# Design review: a minibinder for a C-type lectin domain-containing protein

The target was a C-type lectin domain-containing protein from the ananassae subgroup, possibly one domain of it.

Target sequence: MHIASLLFCVLVIWHNYESLANPPESPVQQCLGFCDLMGRGHDSIYQQEWNKTETRIKALQDQITQIETQLSKSKPKLDNFIEIGTRYFYIEEDFRVTWFTAVEWCRDKGGQLAVIQNEEELNAINAKLDPNSSYWLDINDLAYEGQYESWTSGKRAPYLKWWGDEPNNSNENEDCVLLKENVMRDEACYNSCYYICQSDIVDW

Starting binder: MNRKVLKITLAELLKMTPEELLQVAKELDPEMTEKDIKKFLKENKKLSPKKQEQMKDFMIFLILVHRKKKIEELEAAEQ

A model of the two together, with the target as the first chain:
């Protein structure tokens, strides 16, 4: 995986799709899938594939313009956050997205992915969830395997409750944390799940 | 290999500027050049402030994913 190629791919997508800030799949995830499929970077041999992608991008731009018109009639409700315990949360039940898209979408709502503080808060949040669904949290071990911390603050998770003996060391690519069946599990960050935002601002 | 890059925390990355993040990325990606960094910074500045924040998050994410792969490679080489 080439960092420079991925960064320029995202730049190209964002320049061409400024209104794609909140699609079901972020420009970052779309670009990662495309670059992995090509496997050879962005040399001139693949200019034909890029031209096909650009045509598709323009078609998607038209669809996005239509969606933007619908959204401009109905402003997103920032009061969709509900009080749970002493804090406010937004529980997504309509769109499954990758972990990184969930980070962006919580920020767009004026918050961040949830950092569960203690068992009482976990239980209160779980009472509002569909236990058969999966919900992304802010917690990950991307920086160091086995060290779980908040993406937003960079600080260690104040509370974790794992399913069974998880996390184990068997899955190198499961760096992101979600809630499912009332407990926390690690999962591949590129998988699509619902998510939970909190309205708190982390001071760091 | 620069051991300093392997020890940078998420908290430290969150405080870095885009230029500092790109220099970290360059240490991890031998194909990245100073020309790439200059071009990227110029284009990044054209994005809205919201997109620049999102790009910063993406830079940090790529650094951490790529670094984890490098650590795995180094650990495998010790076998």

All structures and binding outcomes were computed from predicted complexes rather than measured.

## 1. Phe40, Ser48 and Leu64

Where the binder had leucine in place of Phe40, asparagine in place of Ser48 and methionine in place of Leu64, predicted affinity fell sharply. Phe40 had rested against target Leu7, Phe8 and Leu11, and Leu64 against Leu142 and Ala143, while Ser48 only grazed Glu18. No reliable complex emerged, and no single substitution could be blamed. The starting design remained the template.

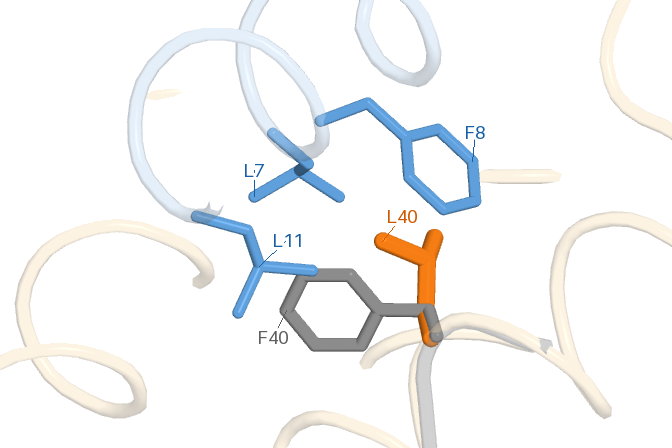
Leucine (orange) in place of Phe40 (gray), overlaid on the template's pose beside target Leu7, Phe8 and Leu11 (blue). Here and below, any dashes link polar atoms that lie close in one sampled model; the text follows the consensus of the predictions, so the two can differ.

## 2. Leu10

Introducing aspartate in place of Leu10 gave looser predicted binding. This second-helix leucine had lain against target Glu149, Trp151 and Gly154. The variant's placement was uncertain, but a carboxylate would probably repel Glu149 and cover the tryptophan poorly.

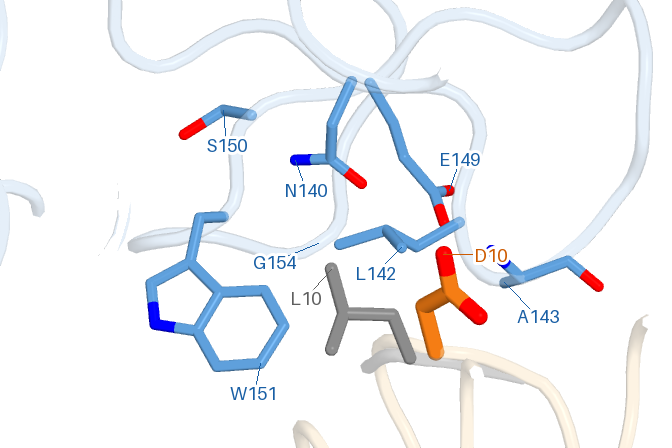
Aspartate in place of Leu10, overlaid near target Glu149, Trp151 and Gly154.

## 3. Leu14

The predicted binding verdict on valine in place of Leu14: much worse. Leu14, also in the second helix, had touched target Ser153. The variant found no dependable pose; the shorter, beta-branched valine may have lost reach or unsettled the helix.

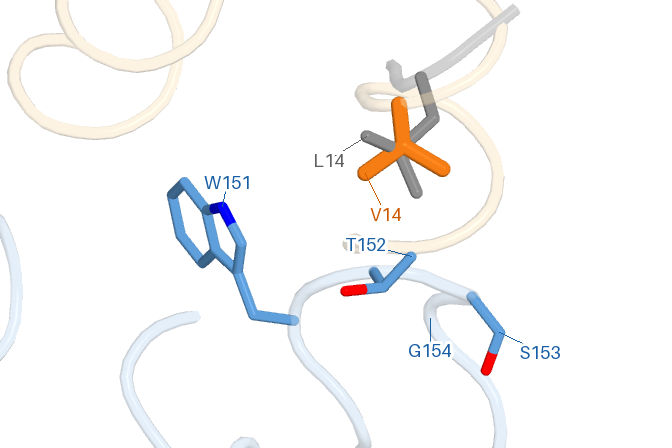
Valine in place of Leu14, near target Trp151 and Ser153.

## 4. Lys7, Phe58 and Glu72

With tryptophan in place of Lys7, leucine in place of Phe58 and asparagine in place of Glu72, modelled affinity dropped steeply. Lys7 had made a backbone hydrogen bond to target Tyr144, Phe58 had met a hydrophobic patch including target Phe100, and Glu72 had sat near target Glu172. Without a credible pose, the cause remained unresolved.

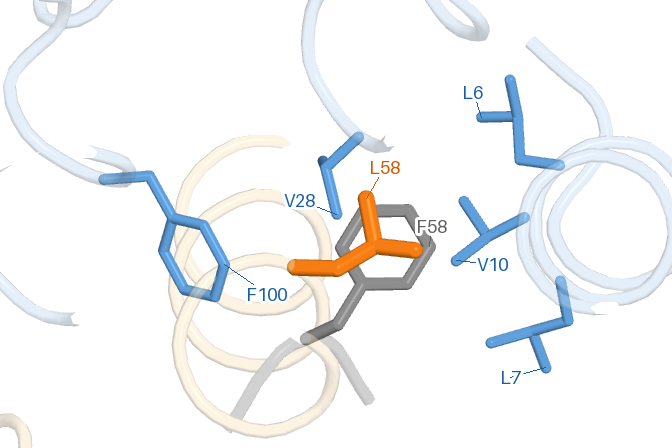
Leucine in place of Phe58, overlaid near target Leu6, Val10 and Phe100.

## 5. Thr9, Leu10 and Lys68

Introducing serine in place of Thr9 and glutamate in place of both Leu10 and Lys68 loosened predicted binding. Thr9 had only brushed target Tyr144, but Lys68 had formed salt bridges with target Asp141, Glu145 and Asp175. Both new glutamates plausibly faced repulsion, although the resulting pose was too uncertain to show it.

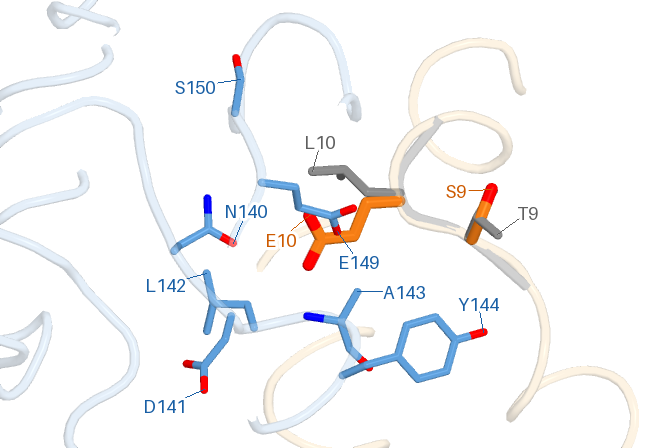
Glutamate in place of Leu10 and serine in place of Thr9, overlaid near target Tyr144 and Glu149.

## 6. Glu72

The computed binding verdict on arginine in place of Glu72: improved. In the fifth helix, Glu72 had held a negative charge near target Glu172. Arginine instead formed salt bridges with target Glu145 and Asp175 and hydrogen bonds to Asn173 and the Glu172 backbone. Exchanging repulsion for attraction apparently outweighed lost packing on target Ala4 and Phe8. This variant became the template.

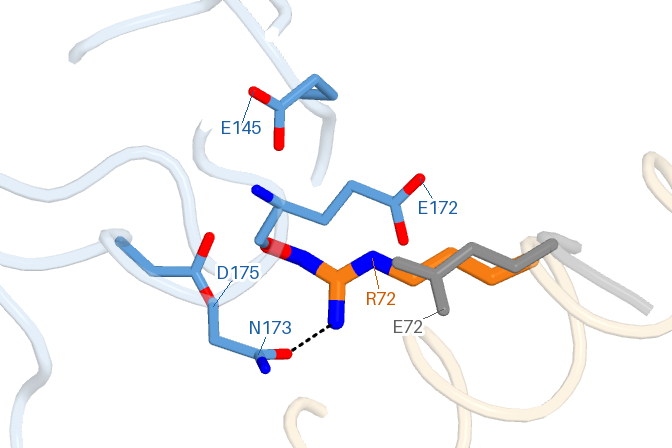
Arginine in place of Glu72, with target Glu145, Glu172, Asn173 and Asp175.

## 7. Phe58

Where valine stood in place of Phe58, predicted affinity was about preserved. The template's phenylalanine touched only target Phe100; valine kept that contact and added Val10 and Trp14. An aromatic ring seemed dispensable here, but the substitution was not retained.

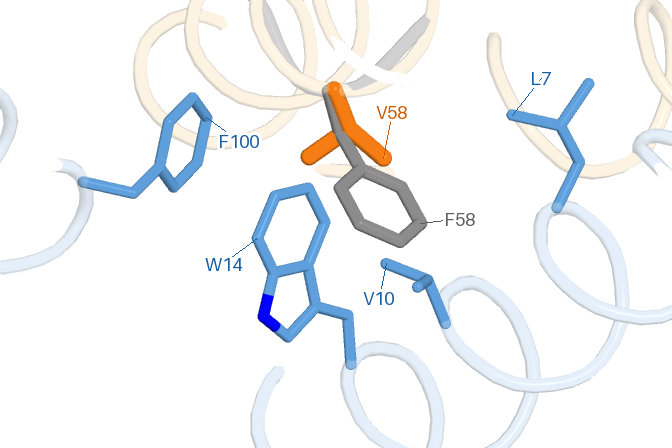
Valine in place of Phe58, overlaid near target Val10, Trp14 and Phe100.

## 8. Asp57, Phe58 and His66

Introducing glutamate in place of Asp57, tryptophan in place of Phe58 and tyrosine in place of His66 gave tighter predicted binding. The longer Glu57 kept the salt bridge to target Arg107 and added a hydrogen bond to Trp151. Trp58 lay against target Val10 and Phe100, and Tyr66 reached target Ile3, whereas histidine had lacked a stable partner. Binder Ile8 lost its backbone bond to target Tyr144. No substitution could be credited alone; all three entered the template.

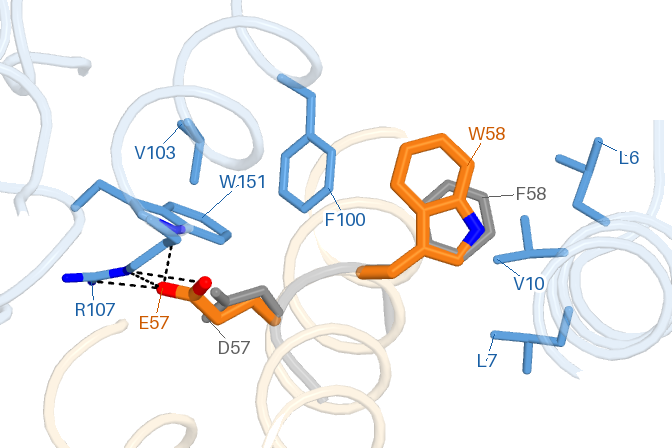
Tryptophan in place of Phe58 and glutamate in place of Asp57, overlaid near target Phe100, Arg107 and Trp151.

## 9. Phe61

The predicted binding verdict on tryptophan in place of Phe61: much worse. This fifth-helix phenylalanine had nestled among target Trp99, Phe100, Leu142 and Trp151. Tryptophan kept only Phe100 and Trp151, and binder Glu57 lost its hydrogen bond, suggesting that the larger ring fitted poorly.

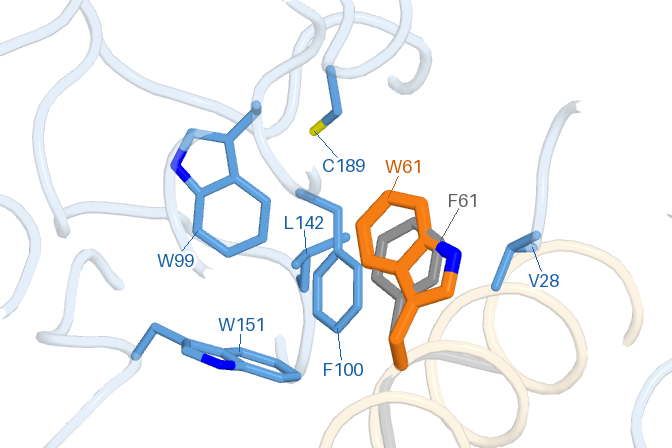
Tryptophan in place of Phe61, overlaid near target Trp99, Phe100, Leu142 and Trp151.

## 10. Met59

With aspartate in place of Met59, computed affinity fell heavily. Methionine had touched target Leu7, and the variant could not be placed reliably. A charge at this hydrophobic fifth-helix position may have disturbed the binder's own packing.

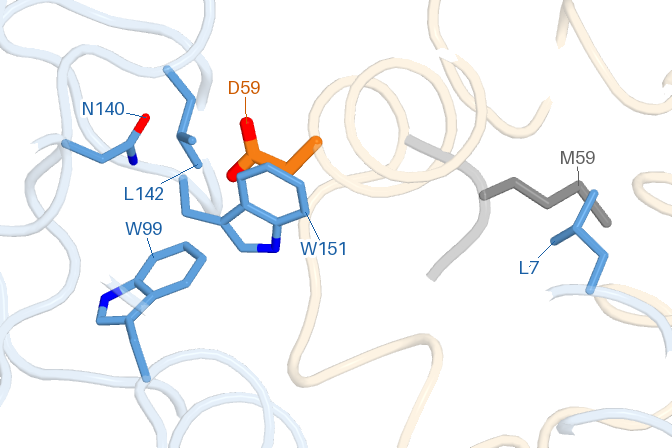
Aspartate in place of Met59, overlaid with target Leu7, Trp99 and Trp151.

## 11. Phe40

Introducing threonine in place of Phe40 left predicted binding roughly steady. The smaller fourth-helix residue kept target Leu11 but released Leu7 and Phe8, suggesting those contacts mattered little. The template was unchanged.

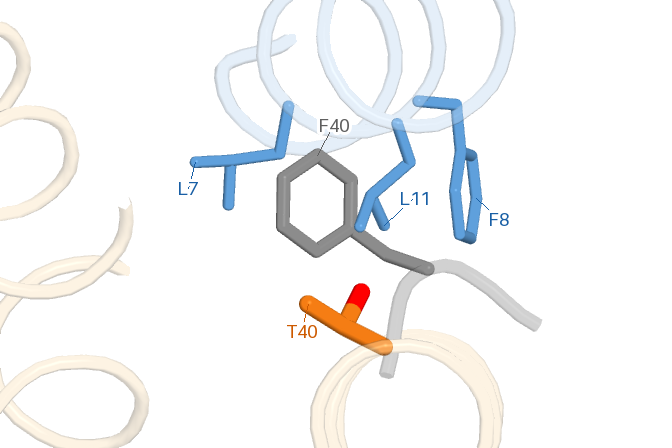
Threonine in place of Phe40, with target Leu7, Phe8 and Leu11.

## 12. Met55

The modelled binding verdict on isoleucine in place of Met55: about steady. Methionine had reached target Val10, Leu11 and Trp14 from the fifth helix; isoleucine met only Trp14. Packing on the target's N-terminal segment again seemed expendable. The template kept methionine.

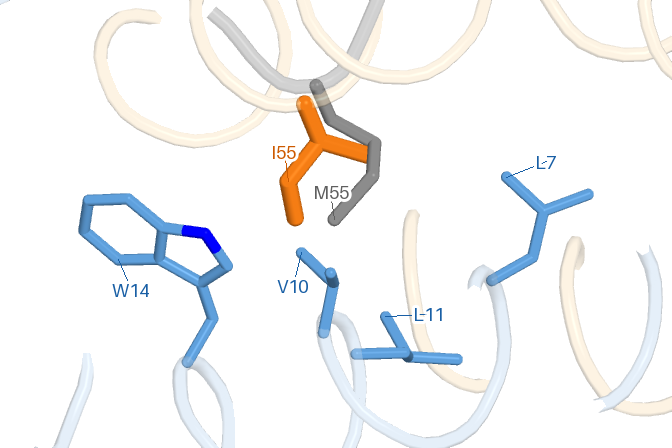
Isoleucine in place of Met55, with target Val10, Leu11 and Trp14.

## 13. Leu14

Where glutamate stood in place of Leu14, predicted affinity dropped sharply. The contact with target Ser153 vanished, binder Lys7 and Thr9 released target Tyr144, and binder Leu10 left target Glu149. Together with the valine result, this suggested that leucine's shape and hydrophobicity both helped seat this region.

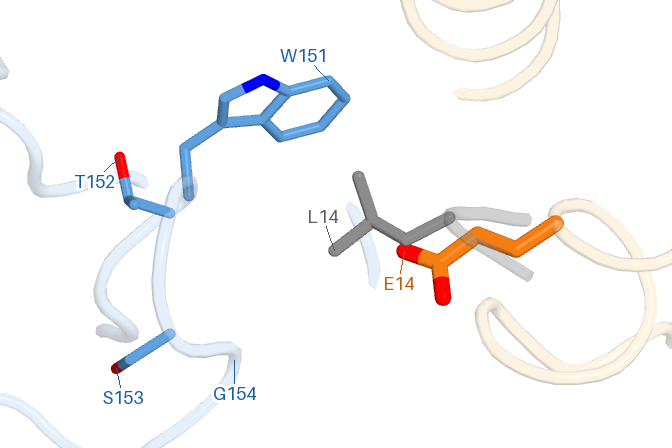
Glutamate in place of Leu14, near target Trp151 and Ser153.

## 14. Leu62

Introducing arginine in place of Leu62 gave tighter predicted binding. This fifth-helix leucine had leaned on target Leu6 and Leu7, whereas arginine found no lasting partner, and other contacts with target Val10, Trp14 and His15 disappeared. The contacts did not explain the gain. This variant became the template.

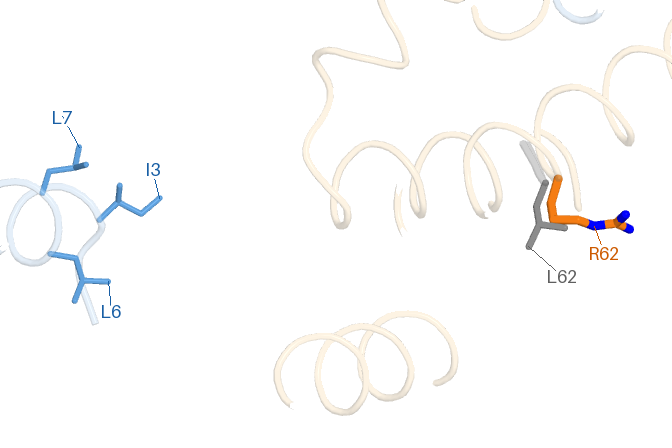
Arginine in place of Leu62, with target Ile3, Leu6 and Leu7.

## 15. Arg67

The predicted binding verdict on lysine in place of Arg67: worse. Both residues hydrogen-bonded to the backbone of target Ala143, but binder Arg72 lost its salt bridge to target Glu145. The cost may therefore have been indirect.

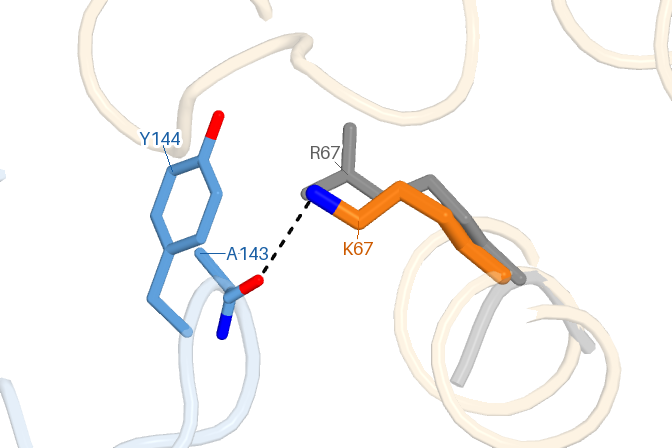
Lysine in place of Arg67, overlaid near target Ala143 and Tyr144.

## 16. Leu10, Ala11 and Lys50

With glutamate in place of each of Leu10, Ala11 and Lys50, modelled affinity fell steeply. Leu10 and Ala11 had covered target Gly154, and Lys50 had paired with target Asp108. No trustworthy pose remained. Repulsion from acidic target residues was plausible, though the effects could not be separated.

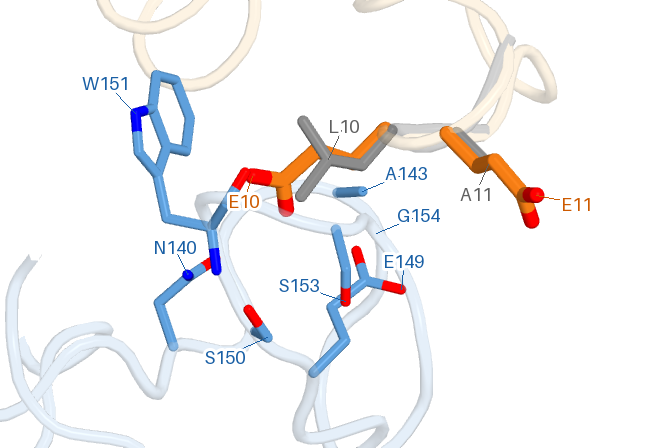
Glutamate in place of Leu10 and Ala11, overlaid near target Glu149, Trp151 and Gly154.

## 17. Lys7, Leu10 and Lys68

Introducing glycine in place of Lys7 and glutamate in place of both Leu10 and Lys68 gave far looser predicted binding. The pose was uncertain, but the glutamates probably opposed target Glu149 and the acidic cluster around Asp141. Flexible glycine may also have loosened the backbone bond to target Tyr144.

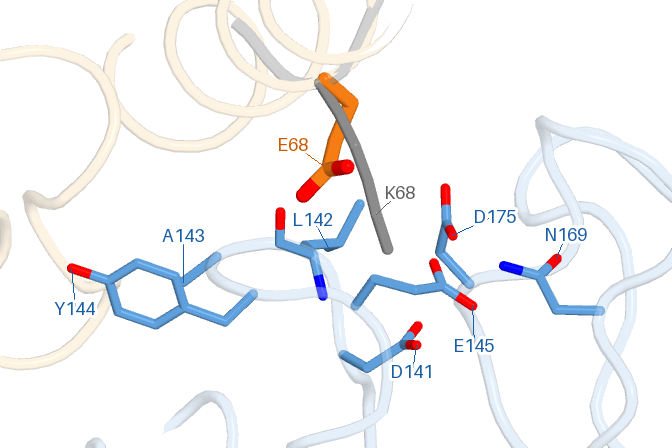
Glutamate in place of Lys68, overlaid near target Asp141, Glu145 and Asp175.

## The resulting design

Variant 14 was best overall, with a confidently modelled interface and far better predicted binding than the start. It carried Glu57, Trp58, Arg62, Tyr66 and Arg72.

Final binder: MNRKVLKITLAELLKMTPEELLQVAKELDPEMTEKDIKKFLKENKKLSPKKQEQMKEWMIFRILVYRKKKIRELEAAEQ

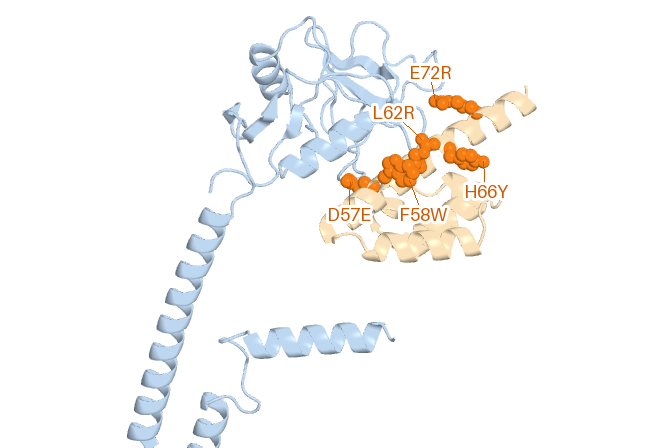
The final complex, with the target pale blue, the binder pale orange and the substituted side chains as orange spheres.

## What this target wants

The predictions favored a hydrophobic center: phenylalanine at binder position 61 against target Trp99, Phe100, Leu142, Trp151 and Cys189, flanked by binder Ile60 and Leu64. Leucines at binder positions 10 and 14 covered the target loop from Glu149 to Gly154.

Around that center, they favored complementary charges. Binder Lys68 and Arg72 faced target Asp141, Glu145 and Asp175, binder Lys50 paired with target Asp108, and binder Glu57 with target Arg107. Hydrogen bonds involving backbone atoms joined binder Lys7 to target Tyr144 and binder Arg67 to target Ala143.

Binder positions 40, 55 and 58 tolerated some change, and the target's N-terminal segment was absent from the final interface. The predictions disfavored acidic residues at binder positions 10, 14, 59, 72 and probably 68, along with valine at 14, tryptophan at 61 and lysine at 67.